Researcher: The target is an addiction module toxin of the RelE/StbE family, from Comamonadaceae: MAGKKGYRLRTIAYTKTFKKDYQRMAASGRYDMTLVNQVGGLLIAHTAQQVLSAQWSDHALIADDEWDAGDRDIHLGGDFLLIYRIDPHPEAKDMEIVIFKRLGTHSDLFG

The starting design is a 65-residue minibinder: DPNEPYLSIIAVQDKDGKWFIVAIAGVKGIPTLLDKIEYPSKKAAYDALAEVAAKYLEEELAKLQ

Structure prediction before any mutation:
């Protein structure tokens, strides 16, 4: 934890596309789906950016026709990527929402 | 999306000064204890938070399968 400053509480949500991605990746049997849960926990807990960058290759995506400013890429392991963003919560001003947007391989997401 | 599930997993202090890790579904959901541990300090609760949240998220994500 980075400290005891006034961190905003975080919730998590996932898009319809993420649900389909998750089901596809889980059905393949080739990926450790618990890594998705682990990263979710780290984000809710406000893990320091330096740790996410160093241990999970966390980085911002370049905004374009496909990706929005604020979208981020985390490497779960090997060719297994999570695209997420953290926004102000739409209904509670003192909260943030972690949104899981996509899950897949480099080819699935960037191909 | 108003139909997407979301949850808040946080460390909270009760009226007696003890710390707990809870889940709240949505903005106004009733807090539910995620573990039965009374944490002796804010630091102890927050040090455990990532692991406890990961375990709860595993259950929530399993509903997608």
């Amino acid at each position: 934890m980075a400290g005891k400053k006034g961190y905003r509480l975080r919730t998590i949500a996932y898009t319809k596309t993420f649900k389909k991605d998750y089901q596809r990746m889980a059905a393949s049997g080739r990926y450790d789906m618990t890594l998705v849960n682990q990263v979710g926990g780290l984000l809710i807990a406000h893990t320091a950016q330096q740790v996410l960058s160093a241990q999970w290759s966390d980085h911002a995506l370049i905004a374009d026709d496909e990706w929005d400013a604020g979208d981020r890429d985390i490497h779960l392991g090997g060719d297994f990527l999570l695209i997420y963003r953290i926004d102000p919560h739409p209904e509670a001003k003192d909260m943030e929402i972690v949104i899981f947007k996509r899950l897949g391989t480099h080819s699935d997401l960037f191909g | 999306d108003p139909n997407e599930p979301y949850l808040s997993i946080i460390a909270v202090q009760d009226k007696d000064g003890k710390w707990f890790i809870v889940a709240i579904a949505g903005v106004k959901g009733i807090p539910t204890l995620l573990d039965k541990i009374e944490y002796p300090s804010k630091k102890a609760a927050y040090d455990a938070l990532a692991e406890v949240a990961a375990k709860y998220l595993e259950e929530e994500l399993a509903k997608l399968q």

How does it sit?

Modeller: Its first strand runs alongside a target strand, with a backbone hydrogen bond between binder L7 and target I12. Its helix lays L49, A50, A54 and L57 against the target helix spanning N37 to A45, while binder L61 and L64 reach target Y14 and Y22. All structures and binding effects here are computed predictions, not laboratory measurements.

Researcher: Will the target be bound less tightly after Y6S and Y46R?

Modeller: No, about equally tightly, by prediction. Serine 6 keeps target T11 but loses A13 and H89, while arginine 46 reaches target Y7 and binder A53 meets target I44. These changes may cancel. The starting design remains the parent sequence, the best so far, on which each variant is built.

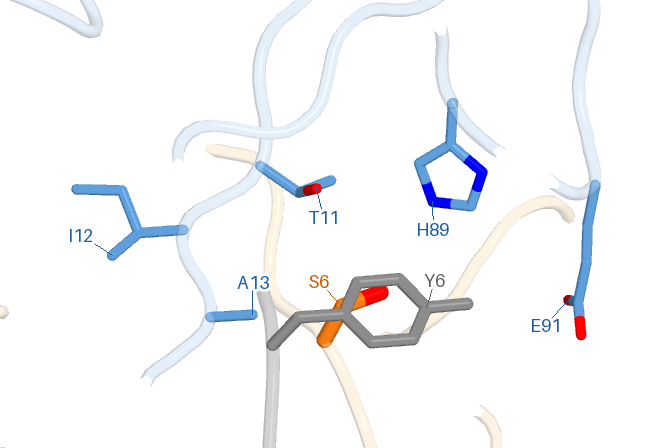
Y6S beside target T11, A13 and H89, with the old side chain gray, the new one orange and target residues blue. Here and below, any dashes link polar atoms that lie close in one sampled model; only those that persist from model to model count as bonds in the text.

Researcher: Would the D1E, E4V and L57Q variant be a stronger or weaker candidate?

Modeller: Weaker, it seems, with no reliable predicted pose. Valine cannot keep binder E4's salt bridge to target K19, and glutamine puts a polar group where L57 rested against target I12, N37 and G40. Binder D1 only grazed target K16. I suspect L57Q, but it isn't isolated.

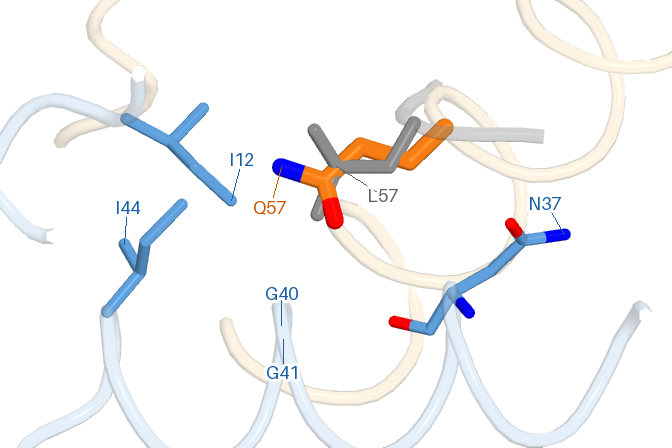
L57Q near target I12, N37 and G40, with the variant laid onto the parent's pose.

Researcher: If the parent sequence acquires D1N and L57Y, which way would binding move?

Modeller: Downward, most likely, and the modelled placement is uncertain. Binder position 1 is peripheral, so tyrosine may be too bulky or polar for leucine's place beside target I12.

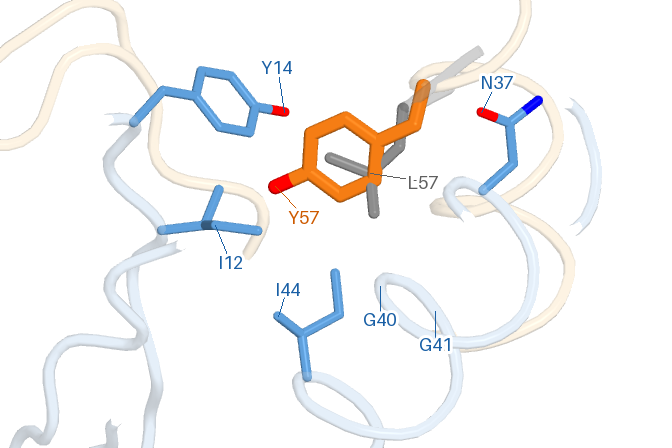
L57Y among target I12, Y14, N37 and G40.

Researcher: I9Y with L64V: good idea or bad for binding?

Modeller: Bad; predicted binding drops, without a dependable pose. Tyrosine enlarges a side chain that lay against target I44. Valine is shorter and less suited to a helix than the leucine that met target Y14, K19 and Y22. Either could be responsible.

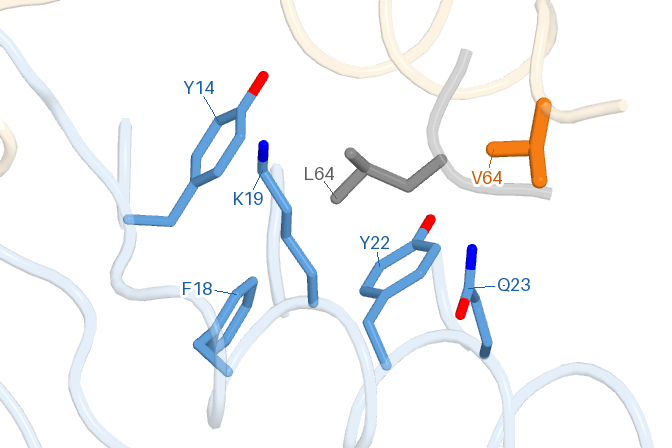
L64V near target Y14, K19 and Y22, with the variant laid onto the parent's pose.

Researcher: Estimate whether I9F with L49Y improves, impairs or maintains binding.

Modeller: It is expected to maintain it. Phenylalanine 9 keeps the hydrophobic contact with target I44, and position 49 shifts from target A45 to L9 and I44. This patch apparently accepts rings without rewarding them, so the parent sequence stays.

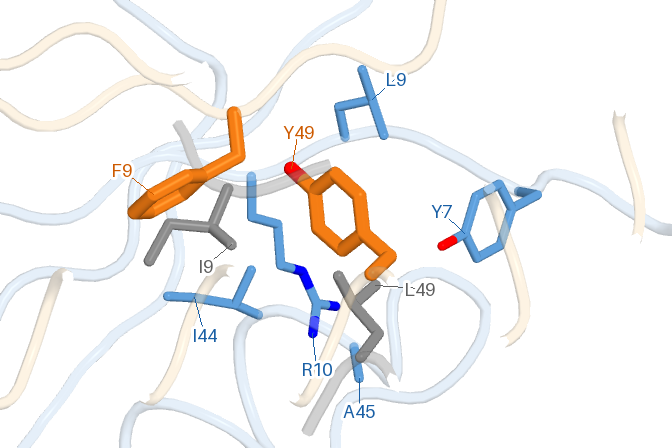
L49Y and I9F beside target L9, I44 and A45.

Researcher: Is the E4L and S8T variant an upgrade or a downgrade?

Modeller: A predicted upgrade. Loop position 4 trades its salt bridge with target K19 for hydrophobic packing against target A13 and I99. Threonine 8, a good strand former, settles against target T11, which serine only brushed. Either may help, and both carry forward.

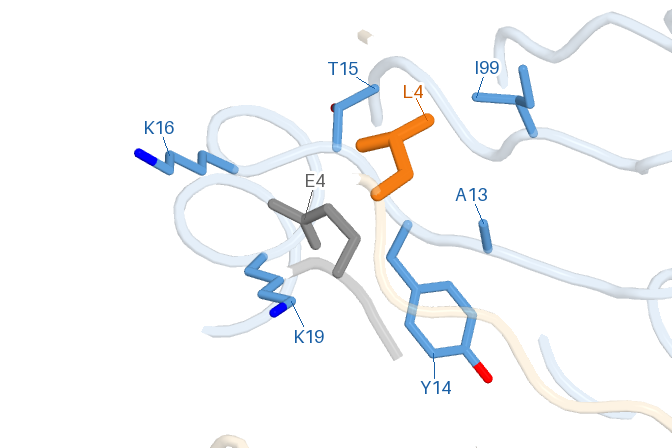
E4L with target A13, K19 and I99.

Researcher: Will the target be bound less tightly after A54Y and L64F?

Modeller: Yes, far less tightly in the prediction, which finds no trustworthy pose. Binder A54 sat against target N37, and L64 against target K19 and Y22. Large rings at either spot might push the helix away.

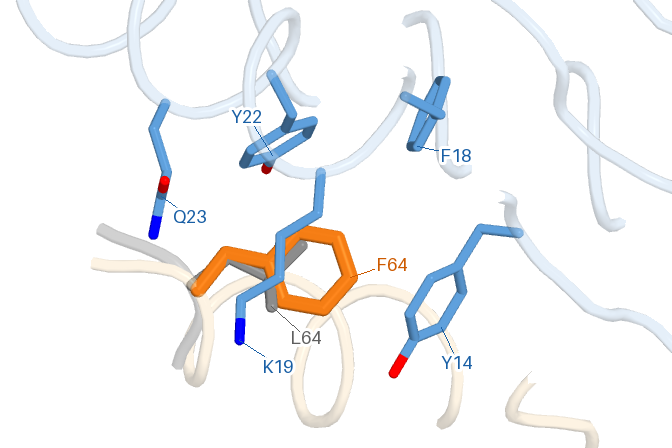
L64F beside target K19, Y22 and Q23.

Researcher: Would Y46R with E58D make a stronger or weaker candidate?

Modeller: Stronger, the prediction suggests, and both helix edits join the parent sequence. The shorter aspartate hydrogen-bonds to target N37, where glutamate only packed. Arginine 46 gives up tyrosine's contacts with target A2 and Y7, scarcely reaching target M1. Elsewhere, binder Y6 gains a hydrogen bond to target E91, while the helix end loses packing with target Y22. The new bonds may outweigh those losses.

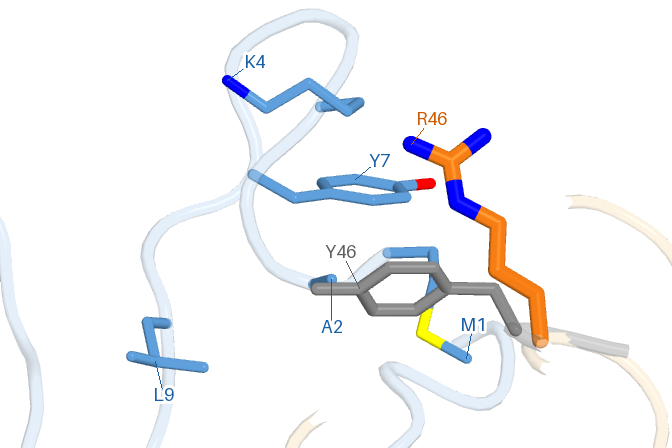
Y46R near target M1, A2 and Y7.

Researcher: Suppose the parent sequence acquires A11P. Where would binding go?

Modeller: Upward, by prediction, so it is kept. In the first strand, alanine had no stable target contact, and proline only skims target M1. Binder L4 also picks up target T15. The gain belongs to this edit, though the contacts hardly explain it; proline might stiffen the backbone usefully.

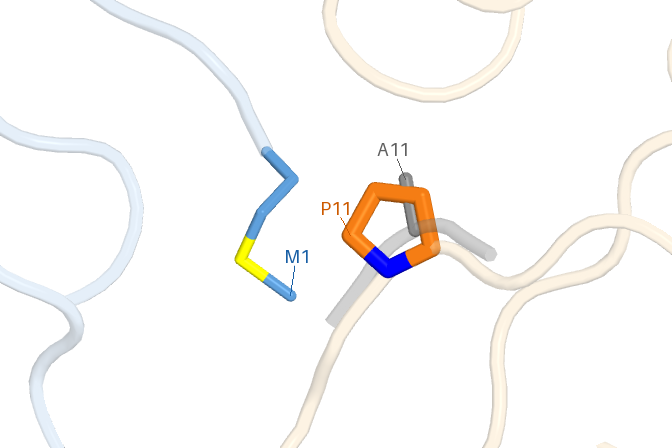
A11P near target M1.

Researcher: Y6S plus D58G: good idea or bad?

Modeller: Neither, really; computed binding holds steady and the parent sequence stands. The hydrogen bonds to target E91 and N37 disappear, along with tyrosine's packing, while binder I9 meets target I44 and binder V27 meets target H89 and M95. Those bonds therefore look dispensable.

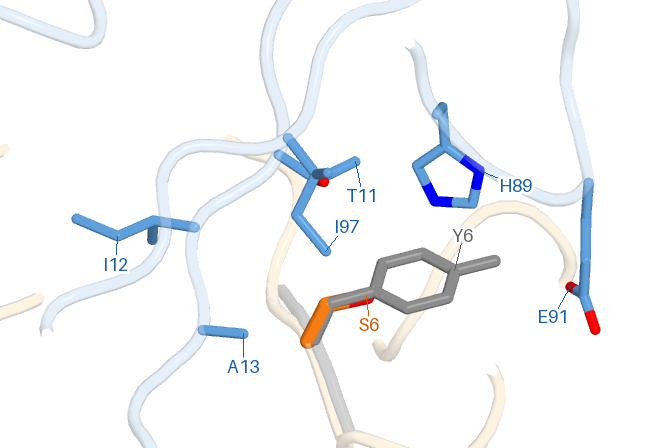
Y6S with target T11, H89, E91 and I97.

Researcher: What's your estimate for A50Y with L64Y: does it improve, impair or maintain binding?

Modeller: It impairs predicted binding severely, leaving no credible pose. Binder A50 lay close against target G41 and L42, probably with little room for tyrosine. Position 64 again receives a ring where leucine fitted against target K19 and Q23. The two effects can't be separated.

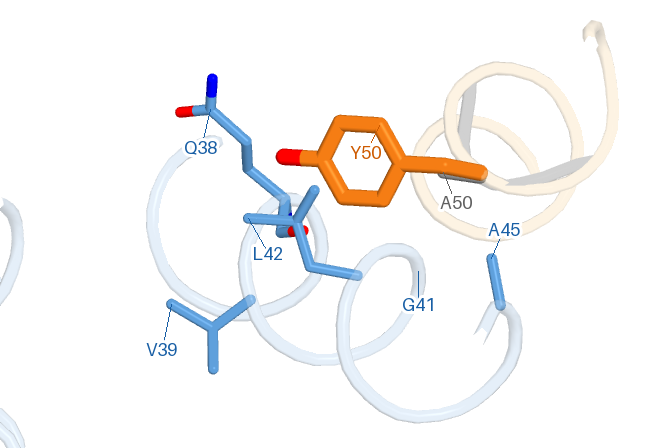
A50Y near target G41 and L42, with the variant laid onto the parent's pose.

Researcher: Is the G26R, A53G and D58G variant an upgrade or a downgrade?

Modeller: An upgrade, as modelled, and all three carry forward. From the second strand, arginine 26 forms a salt bridge with target E91, where glycine had no lasting contact. Position 53 still only grazes target G41 and I44. Glycine 58 loses the hydrogen bond to target N37, while binder A54 now packs there. The salt bridge is a plausible cause, though untested alone.

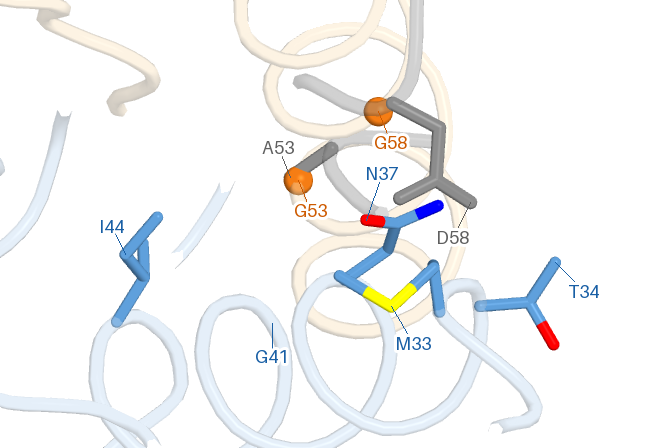
D58G and A53G facing target N37, G41 and I44.

Researcher: Will the target be held less tightly after L49I and A50V?

Modeller: Yes, less tightly, by prediction. Isoleucine 49 retains target I44 and A45, and valine 50 touches target G41 as well as L42, but binder Y6 loses target H89 and I97, and binder P11 loses target L9. Beta-branched side chains may strain the helix or shift its seating.

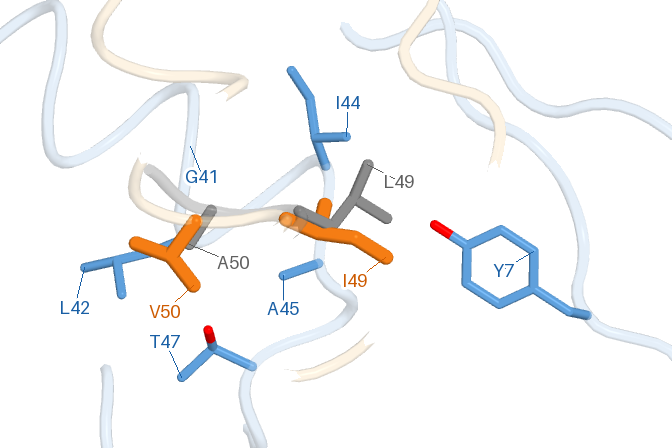
A50V and L49I against target G41, L42, I44 and A45.

Researcher: Would L7N with A62P be a stronger or weaker candidate?

Modeller: Far weaker, it seems, with no convincing computed pose. Binder L7 both packed against target I12 and paired with its backbone, and polar asparagine suits that role poorly. Binder A62 hardly met target Y22, but proline there could break the helix beside L61 and L64.

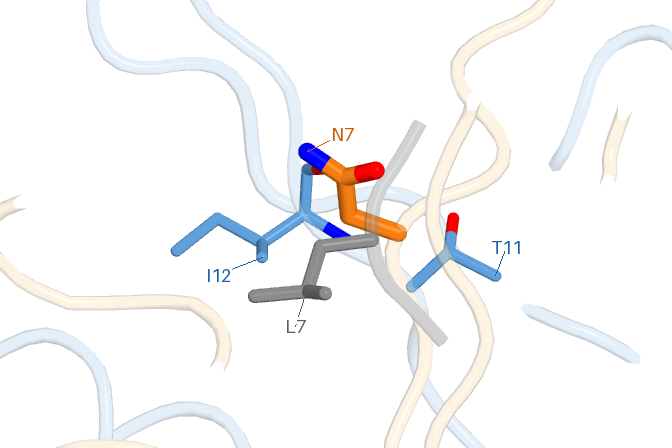
L7N near target T11 and I12, with the variant laid onto the parent's pose.

Researcher: If the parent sequence takes on Y6S and I10R, which way would binding move?

Modeller: Upward, the prediction says, and both are kept. Serine 6 retains target A13 but loses H89 and I97. Arginine 10 lies against target L9 as isoleucine did, presumably through its aliphatic stem. New hydrogen bonds join the backbones of binder P5 and target Y14, and link binder T8 to target T11, suggesting better strand pairing. The earlier Y6S variants were neutral, which hints at I10R, but their backgrounds differed.

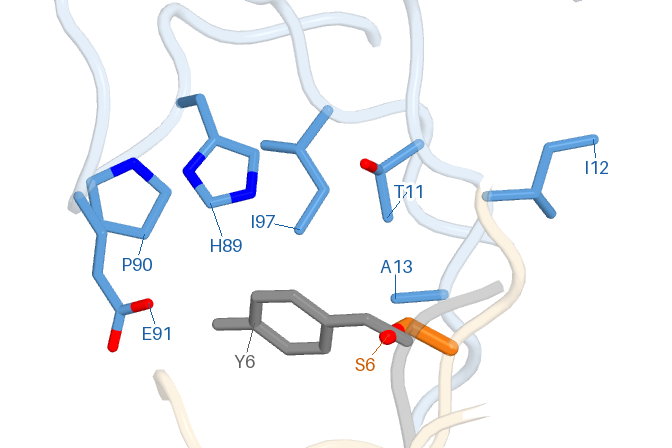
Y6S beside target A13, H89 and I97.

Researcher: L4Y, L7P and G58A: good idea or bad?

Modeller: Bad; expected binding drops sharply. Proline 7 lacks a backbone NH, and the bond to target I12 vanishes, as do the neighbouring hydrogen bonds to target Y14 and T11. Position 4 moves from target A13 to H89, and alanine 58 rests against target N37, which glycine only brushed. Disrupted strand pairing is the likeliest explanation.

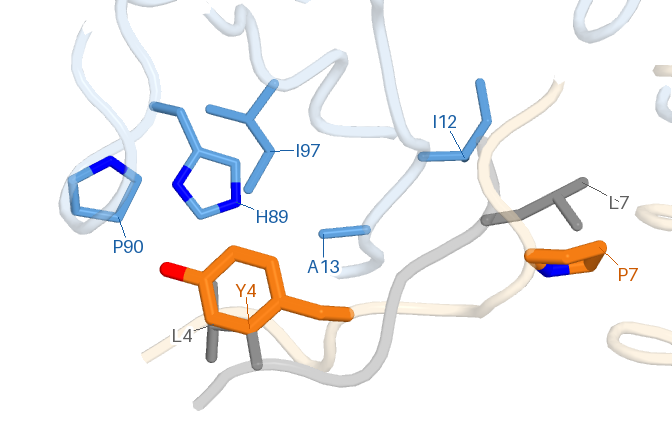
L4Y and L7P near target I12, A13 and H89, with the old binder laid onto the new pose.

Researcher: Which design comes out best overall?

Modeller: The one carrying E4L, Y6S, S8T, I10R, A11P, G26R, Y46R, A53G and E58G: DPNLPSLTIRPVQDKDGKWFIVAIARVKGIPTLLDKIEYPSKKAARDALAEVGAKYLGEELAKLQ

It is predicted to bind far better than the start, with a confidently modelled interface.

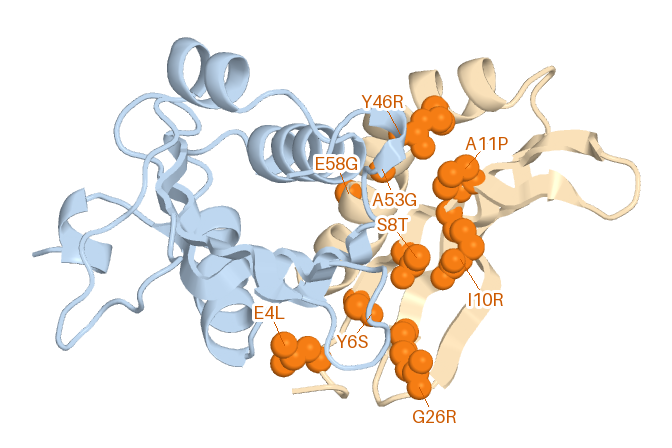
The whole final complex, with the target pale blue, the binder pale orange and side chains that differ from the start as orange spheres.

Researcher: So what does this target want from a binder?

Modeller: The predictions favor a paired strand beside a closely fitting helix. Binder P5 and L7 make backbone bonds with target Y14 and I12, and binder T8 offers a hydrogen bond to target T11. Around them, binder L4 and I9 supply hydrophobic packing, and binder R10 and P11 cover target L9. Arginine at binder 26 may help near target E91, although that salt bridge is not among the final contacts.

Along the binder helix, they favor leucines at 57, 61 and 64, facing target I12, F100, Y14 and Y22, and small alanines at 50 and 54. Binder positions 6 and 58 look tolerant. Since most edits came in groups, the cautions are inferences: avoid proline or asparagine at 7, proline at 62, larger side chains at 50 and 54, and replacing the leucines at 57 and 64.